# Design review: an antibody Fv against the ribonuclease 3 DRBM domain

The target was the DRBM domain of ribonuclease 3 from Azobacteroides pseudotrichonymphae genomovar. CFP2. Domains of this family typically recognize double-stranded RNA. The site spanned helices, strands and adjoining loops, with hydrophobic surface lying beside a cluster of basic side chains.

Target sequence: NFKSKLFEWCQKHKILLQFQTLENFTDNNRNVVFQIQALLNNHIAGIGIGYSKRESQQHASQMTWRKIRT

Starting Fv: VH: EVQLVESGGGLVQPGRSLRLSCTASGFTFSDYFMSWVRQAPGKGLEWVAEINNFLGFVHTEYAESVKGRFTISRDDSKSIVYLQMNSLRTEDTALYYCTRESDIIVPKKFNVVVAMDVWGKGTTVTVSS VL: DIQMTQSPSSVSASVGDRVTITCRASQSVEFTLNWYQQKPGKAPKLLIYAADSLQSGVPSRFSGSGSGTDFTLTISSLQPEDFASYFCQQWNPYYFTFGGGTKVEME

Predicted starting complex, target first:
């Protein structure tokens, strides 16, 4: 949802959207937690965390959307 | 040292206008959302407005109690956030704090939370006949 | 809007007491719940974020718990510098809402 919305917005505004995987974390139960940042034209826009890269990208996109929505 | 300094408070009559300023130092101002929070005498905290500027896209949000009367703005070149307060009412009487919002990574909760991690000392606005 | 209800509105306590403050949200905020401390005549400062994470420099006698709608702040052994007002705060992508505050005062 947010990832698709962000992708379409970036296409409209001719902004390069990239996702970059950062170092993983371990939660209290020893599960791997992925940390991903979204970059818009090489500027860090939002960071997301989740149990999968896909979930983390969705969260990163949500935090990015908070900054760019008008 | 991270610091927020508010100014521009004073005594004004109902219906008049006042502009508050908040000067920030010690951090990269353009990377952060900024907010105003107010506290009426002897009362609790009330969030008023927030602003961010990311790649030229300006985002603002307002509490319902001030929508249409207050305008938040920022000048990133000067590291200043403003609150233009129009049509002031006696219930706007409060100590107005400038705050910095930080996105805090919480790996153990699998999310990012936003909190006000830096506060100024506030500037007093009194609206009275 | 999401409303935050704190209780009690005030508590009288002595140094060494265990103090518990509750905060209830009108709808789920999951764990996006922060706590602030405000000493008399001072600006608030962030105490706990994400329901149970202590901000840097906050003594370990402070702890937070809860998720969803019901949250608590606990001071395990009250110290003289802990007499202050405490506010919970929810965050969502659109706005913040503070609780009404709890004043912790000397018995």
């Amino acid at each position: 949802n947010f990832k698709s919305k962000l992708f379409e917005w970036c296409q409209k505004h001719k902004i390069l959207l990239q996702f970059q995987t950062l170092e993983n974390f371990t939660d209290n139960n020893r599960n791997v937690v992925f940390q991903i940042q979204a970059l818009l034209n090489n500027h860090i826009a939002g960071i997301g965390i989740g149990y999968s890269k896909r979930e983390s990208q969705q969260h990163a996109s949500q935090m990015t959307w908070r900054k760019i929505r008008t | 040292e991270v610091q927020l300094v508010e100014s521009g408070g004073g005594l004004v009559q109902p219906g008049r206008s006042l502009r508050l300023s908040c000067t920030a130092s010690g951090f990269t101002f353009s990377d952060y959302f900024m907010s105003w929070v107010r506290q009426a005498p002897g009362k609790g905290l009330e969030w008023v407005a927030e602003i961010n500027n990311f790649l030229g896209f300006v985002h603002t949000e307002y509490a319902e109690s001030v929508k249409g009367r207050f305008t938040i703005s920022r000048d990133d070149s000067k590291s200043i956030v403003y609150l233009q307060m129009n049509s002031l009412r006696t219930e706007d009487t409060a100590l107005y704090y400038c705050t910095r919002e930080s996105d805090i990574i919480v790996p153990k909760k699998f999310n990012v939370v936003v909190a006000m991690d830096v506060w100024g000392k506030g500037t007093t606005v009194t609206v009275s006949s | 809007d999401i409303q935050m209800t704190q209780s009690p509105s005030s508590v009288s306590a002595s140094v060494g007491d265990r103090v518990t403050i509750t905060c209830r949200a009108s709808q789920s905020v999951e764990f996006t719940l922060n706590w602030y401390q405000q000493k008399p005549g001072k600006a608030p400062k962030l105490l706990i974020y994400a329901a149970d994470s202590l901000q840097s420099g906050v003594p370990s006698r402070f702890s937070g718990s809860g998720s969803g709608t019901d949250f608590t702040l606990t001071i395990s052994s009250l110290q003289p510098e802990d007499f202050a007002s405490y506010f919970c705060q929810q965050w969502n992508p659109y706005y913040f809402t503070f609780g009404g505050g709890t004043k912790v005062e000397m018995e």

All structures and binding outcomes described here were computed, and none was measured. Binder residues carry a VH or VL prefix, and residues without one belong to the target. Numbering runs sequentially along each chain and follows no antibody scheme.

In the starting model, CDR-H2 lay against the surface around L40 and W9, while CDR-H3 reached across the strands toward F25 and V33. Both chains converged on the basic cluster of R66, K67 and R69. Each round was compared with the parent, meaning the best design up to that point, and only swaps from a round with a predicted gain were carried forward.

## The heavy-chain loops and the basic cluster

Round 1 combined VH F57T with VH P107F and gave a predicted loss. In CDR-H2, VH F57 had rested against W9, H13 and I15, whereas the smaller threonine left that patch and touched I68. In CDR-H3, the new phenylalanine kept the proline's contact with F25 and added I49. Elsewhere, VH F54 lost I44 and VL W91 lost M63. Removing a ring from the W9 patch was a plausible cost, but the round did not separate the swaps.

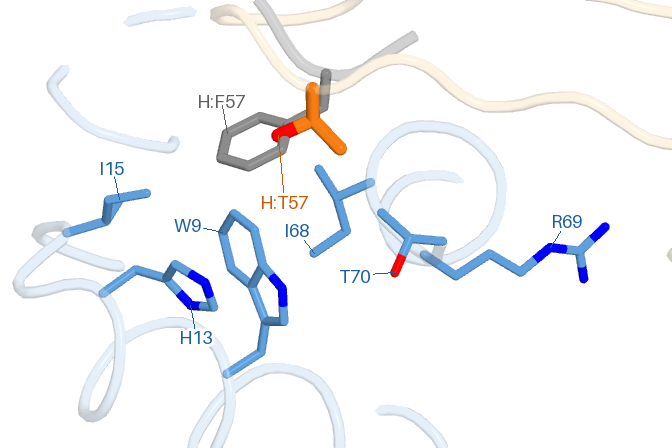
VH F57T with W9, H13, I15, I68, R69 and T70; in close-ups the old side chain is gray, the new one orange and target residues blue. These views use one predicted model apiece and draw its polar contacts as dashes; the text goes by what most predictions agree on, which may be fewer bonds.

Round 2 tried VH F33D in CDR-H1, and the predicted loss was large. The phenylalanine had lain against R66 and K67, whose long side chains offer a ring both hydrocarbon surface and positive charge. The aspartate variant could not be placed reliably on the target, so its contacts were unknown. A complementary charge apparently could not replace the ring's packing.

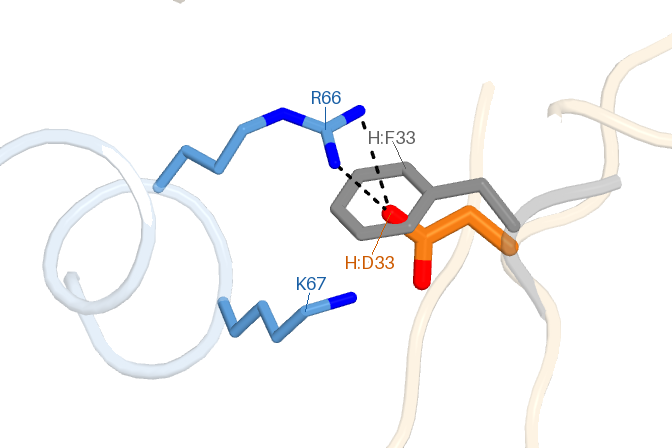
VH F33D beside target R66 and K67.

In round 3, VH F33E brought a predicted loss. Glutamate formed a salt bridge with R66, but the ring's packing against R66 and K67 was gone, and VH F54 also lost K67. Its extra reach may explain why it fared less badly than aspartate. Even so, the new ion pair seemed to be worth less than the aromatic contact it displaced.

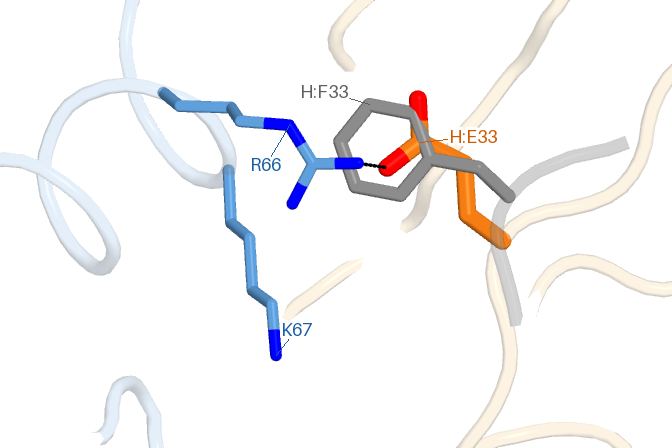
VH F33E with target R66 and K67.

The round 4 swap, VH L55M in CDR-H2, left predicted binding about the same. Methionine covered L40 and H43 just as leucine had, as might be expected of a similarly sized hydrophobic side chain. Farther away, VH N111 picked up target H59 and VL P93 picked up Q62, while VH I105 lost I47. The parent kept its leucine.

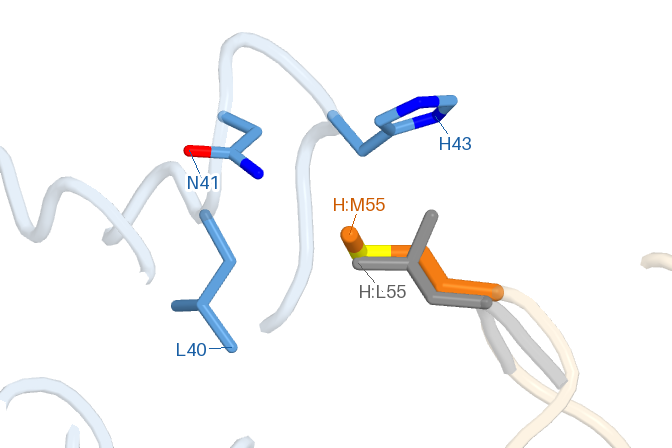
VH L55M near target L40, N41 and H43.

Round 5 introduced VH F33R and produced a large predicted loss. No dependable binding pose emerged. Arginine would have put positive charge where the ring had met R66 and K67, making repulsion a likely contributor. Since both acids had also fared poorly, the broader inference was that this position favored aromatic packing over either charge.

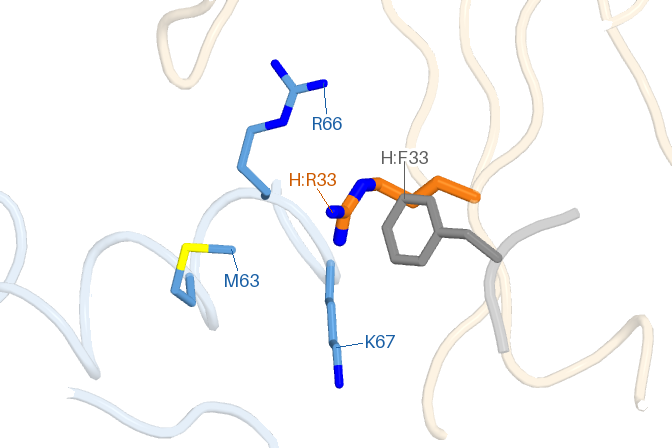
VH F33R with target M63, R66 and K67.

## CDR-L3, the base of CDR-H3 and the L40 patch

VL Y94D, in round 6, made no appreciable difference to the prediction and was not kept. The CDR-L3 tyrosine had leaned on R69, and aspartate replaced that contact with a salt bridge to the same arginine. Trading a ring for an acid thus came out roughly even here, unlike at VH F33. Facing a basic residue did not by itself determine what a position needed.

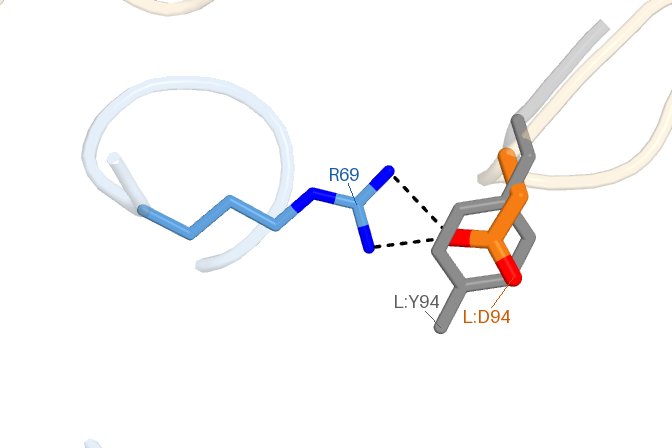
VL Y94D beside target R69.

Round 7 tested VH V114E in CDR-H3, with a predicted loss. Valine had only grazed M63 and R66, while glutamate both pressed against R66 and formed a salt bridge with it. The added contacts did not explain the result. One possibility was crowding of negative charge, since VH E50, VH E101 and VH D103 already paired with R66, and another acid might not have repaid the cost of shedding its water.

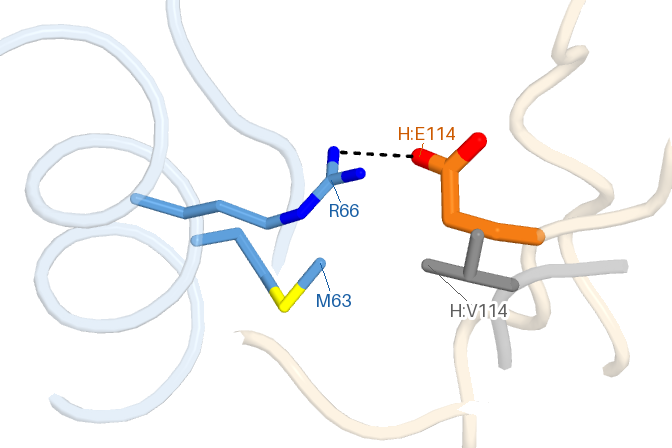
VH V114E with target M63 and R66.

Round 8 paired VH L55W with VH V114F, and a large predicted loss followed. The leucine had sat against L40 and H43, and the valine at the fringe of M63 and R66. With both enlarged to aromatics, the model found no trustworthy arrangement of the complex. Excess bulk was a reasonable suspicion, though it could not be assigned to either position.

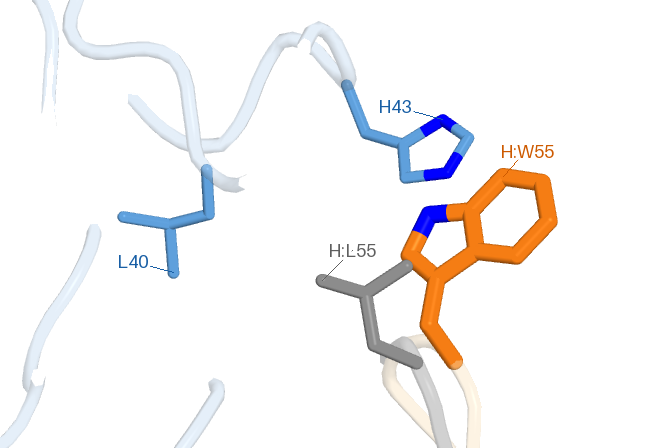
VH L55W beside target L40 and H43.

## The strand face and CDR-H2

In round 9, VH F110M in CDR-H3 yielded neither a predicted gain nor a loss. Phenylalanine had contacted D27, V33 and Y51. Methionine kept V33 and Y51, gave up D27 and reached I49 and G50, while VH F54 slipped away from I68. A flexible nonpolar chain appeared to serve about as well as the ring, and the parent stayed unchanged.

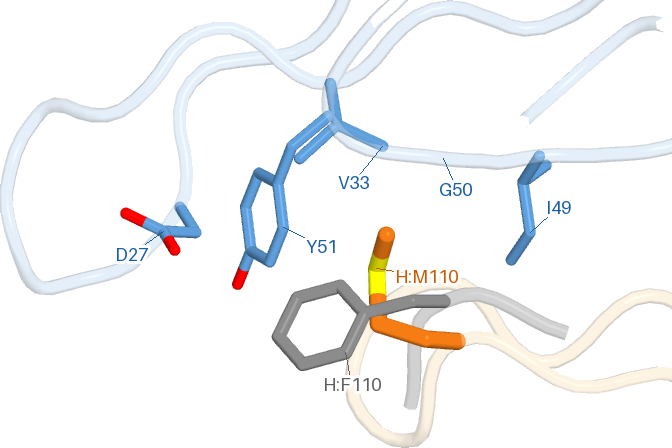
VH F110M among target D27, V33, I49, G50 and Y51.

Round 10 made the swap VH F54Q, for a large predicted loss. This CDR-H2 ring had spanned L40, I44 and A45 on the strands and K67 and I68 on the adjacent helix. The glutamine variant had no reliable pose. A polar amide is a poor match for such a largely nonpolar surface, which suggested that the phenylalanine acted as a hydrophobic anchor.

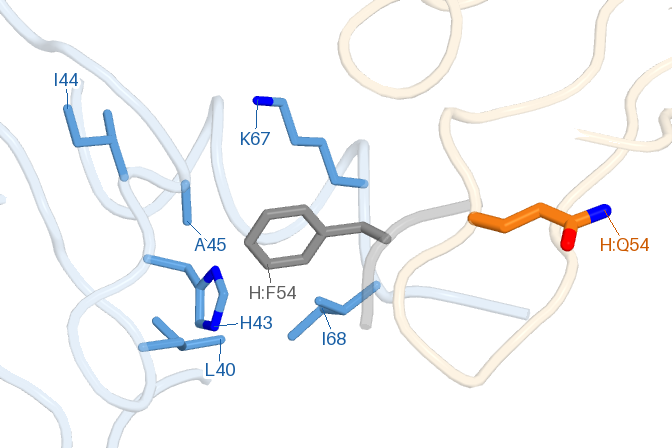
VH F54Q, laid onto the parent's pose, with target L40, H43, I44, A45, K67 and I68.

With VH N52D, also in CDR-H2, round 11 returned a predicted loss. Asparagine had made only glancing contact with K67, and aspartate did the same without forming a salt bridge. The contacts therefore offered no explanation, although they showed that an acid placed near a lysine need not pair with it.

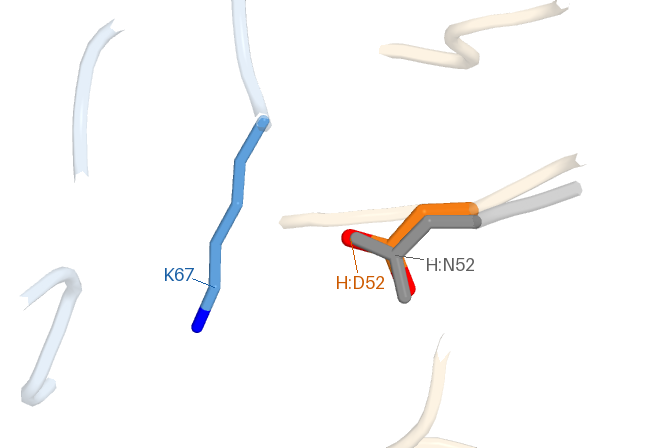
VH N52D near target K67.

Round 12 tried VH P107L, and predicted binding held about level, so proline stayed. Leucine retained F25 and added I49, while VL W91 lost M63. The same changes had accompanied phenylalanine at this position in round 1. Their neutrality here hinted that VH F57T had been the costly swap there, though leucine was an imperfect stand-in for phenylalanine.

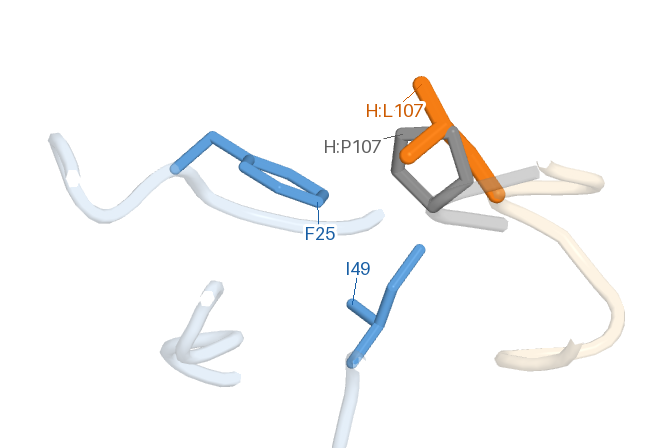
VH P107L with target F25 and I49.

## The M63 helix and its flanking surfaces

Round 13 tested VH D103E in CDR-H3 and gave a predicted gain. Aspartate had formed a salt bridge with R66 alone. Glutamate, longer by a methylene group, kept that bridge, added another to K67 and lay against M63. The benefit probably came from reach, since an existing charge now engaged more of the helix without making the loop more negative. This variant became the parent.

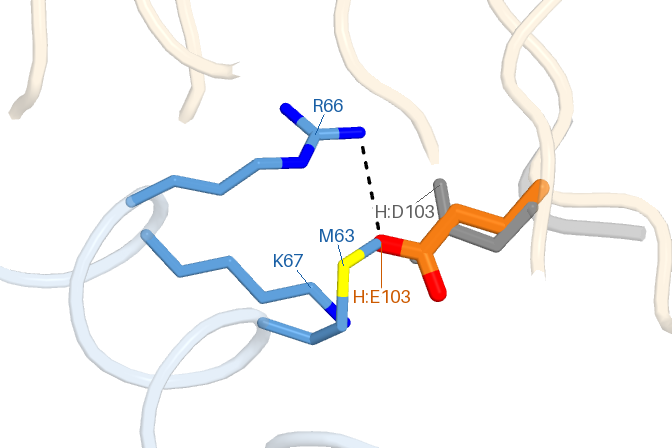
VH D103E with target M63, R66 and K67.

In round 14, VH F54R together with VL Y94R led to a large predicted loss. In the parent, VH F54 had covered L40, I44, A45 and K67, and VL Y94 had rested on R69. The variant's pose was too uncertain to interpret. Each swap removed a ring and introduced positive charge near a basic target residue, so either or both could have been responsible.

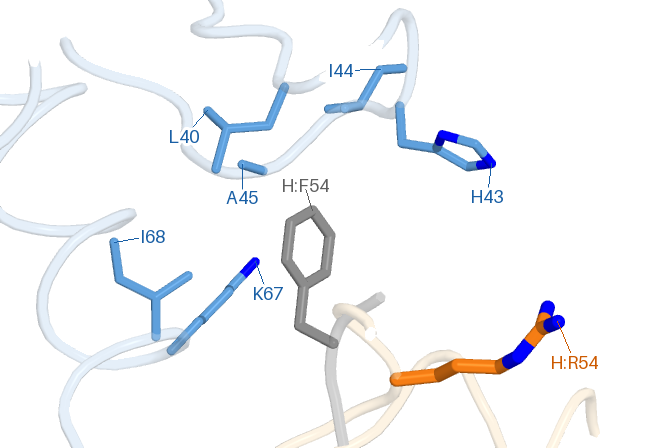
VH F54R, laid onto the parent's pose, with target L40, H43, I44, A45, K67 and I68.

VH F110L earned a predicted gain in round 15 and was carried forward alongside VH D103E. Leucine dropped the ring's contact with D27, held V33 and Y51, and added I49 and G50. Methionine had touched the same residues without benefit, albeit in an earlier parent, so the contacts alone did not account for the gain. The branched, less flexible leucine may have fitted the strand surface more closely or given up less freedom on binding.

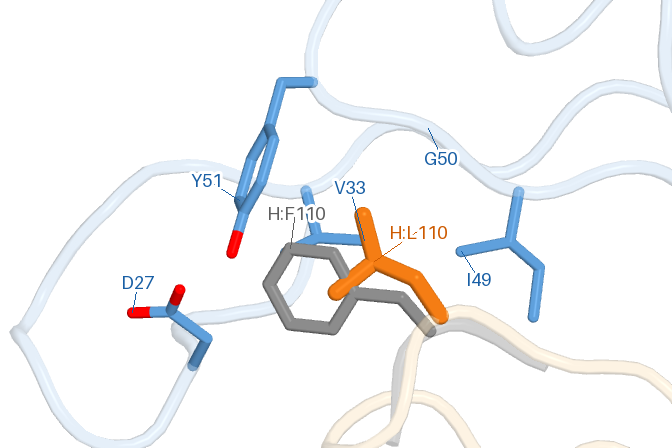
VH F110L among target D27, V33, I49, G50 and Y51.

Round 16 placed VL W91R in CDR-L3, and the result was a large predicted loss. Tryptophan had lain against M63 and R66, whereas arginine brought its own positive charge close to R66. The backbone hydrogen bond between VL P93 and R69 also disappeared. Lost packing and repulsion likely acted together, much as inferred for VH F33R.

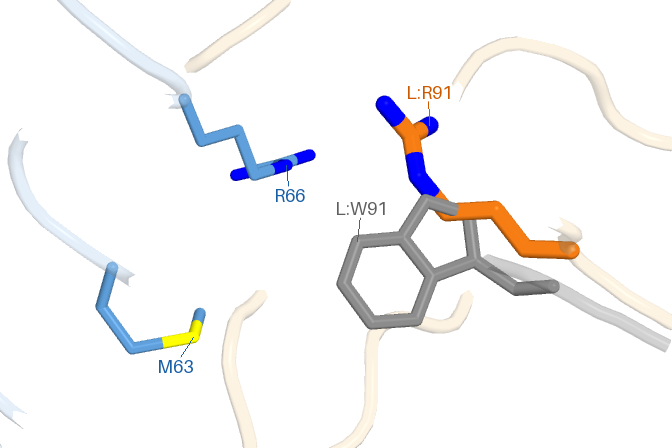
VL W91R beside target M63 and R66.

Round 17, VH L110Y, came out as a predicted loss. Where leucine had covered V33, I49, G50 and Y51, tyrosine merely brushed I49. VH E50 recovered a salt bridge with R66 that the parent lacked, but VH F54 lost H43, VH L55 lost L40 and VH V112 lost target H59. Because phenylalanine had been accommodated here, the added length and polarity of the hydroxyl seemed a likelier cause of the lost packing than the ring alone.

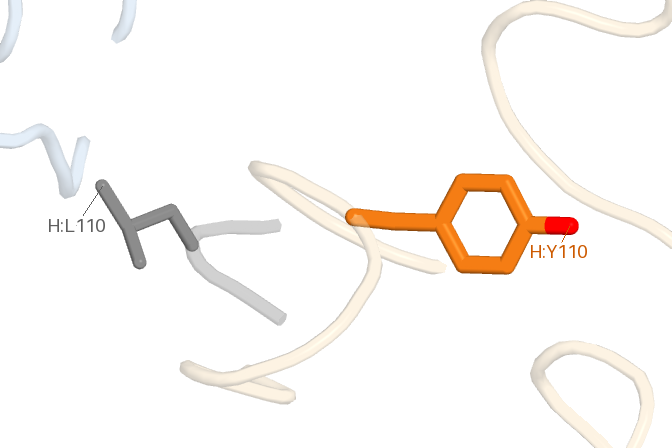
VH L110Y, with the parent laid onto the new pose and no target residue near enough to be drawn.

Round 18 combined VH V112W with VL P93M and produced a large predicted gain. In CDR-H3, valine had touched target I49, H59 and M63. Tryptophan gave up I49, spread along target H59, Q62 and M63, and hydrogen-bonded to the backbone of target H59. In CDR-L3, methionine preserved the backbone hydrogen bond to R69 and added contact with Q62.

Neighboring residues also engaged target H59, VH L110 through a backbone hydrogen bond and VH N111 through packing. The VH E50 salt bridge to R66 returned, while VH F54 lost H43 and the framework residue VH E61 lost its bridge to R69. Fuller coverage of the helix plausibly outweighed those losses, but neither swap was tested alone. Both were kept.

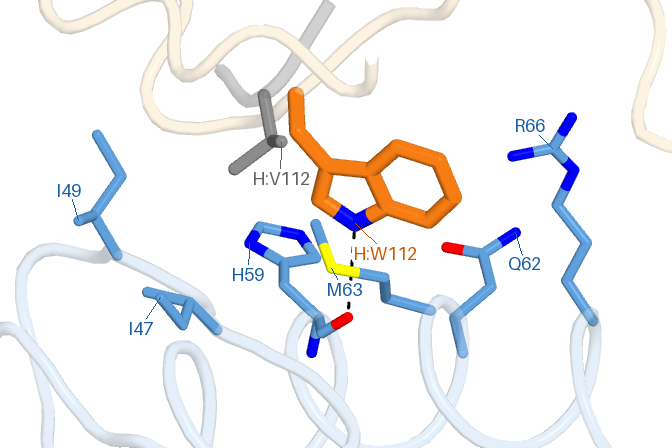
VH V112W with target I47, I49, H59, Q62, M63 and R66.

## The interface as a whole

The best design overall came from round 18. It carried VH D103E, VH F110L, VH V112W and VL P93M, and it showed a large predicted gain over the start, with a confidently modelled interface.

Final Fv: VH: EVQLVESGGGLVQPGRSLRLSCTASGFTFSDYFMSWVRQAPGKGLEWVAEINNFLGFVHTEYAESVKGRFTISRDDSKSIVYLQMNSLRTEDTALYYCTRESEIIVPKKLNWVVAMDVWGKGTTVTVSS VL: DIQMTQSPSSVSASVGDRVTITCRASQSVEFTLNWYQQKPGKAPKLLIYAADSLQSGVPSRFSGSGSGTDFTLTISSLQPEDFASYFCQQWNMYYFTFGGGTKVEME

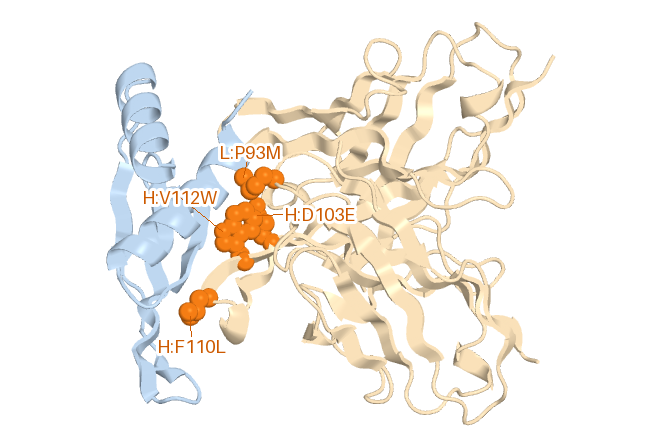
The whole final complex, with the target pale blue, the binder pale orange and side chains that differ from the start as orange spheres.

At the basic cluster, the predictions favored a mix of rings and acids. VH F33 and VL W91 supplied aromatic packing against R66, while VH E50, VH E101 and VH E103 supplied salt bridges, the last being long enough to reach K67 too. Beside R69, VL position 94 accepted either tyrosine or aspartate.

On the more hydrophobic surfaces, they favored keeping VH F54 between strands and helix and, less certainly, VH F57 on the W9 patch. Leucine was the best residue tried at VH position 110. VH W112 and VL M93 were favored as a pair along target H59, Q62 and M63. There was some latitude at VH position 55, which tolerated methionine, and VH position 107, which tolerated leucine.

The predictions argued against charged or polar replacements for the anchoring rings, arginine facing the basic cluster, tyrosine at VH position 110, and bulky aromatics at VH positions 55 and 114 together. They also disfavored new acids at VH positions 33, 52 and 114, even where a salt bridge formed. Despite the site's positive charge, they favored preserving its packing and extending an acid already in place over adding more negative charge.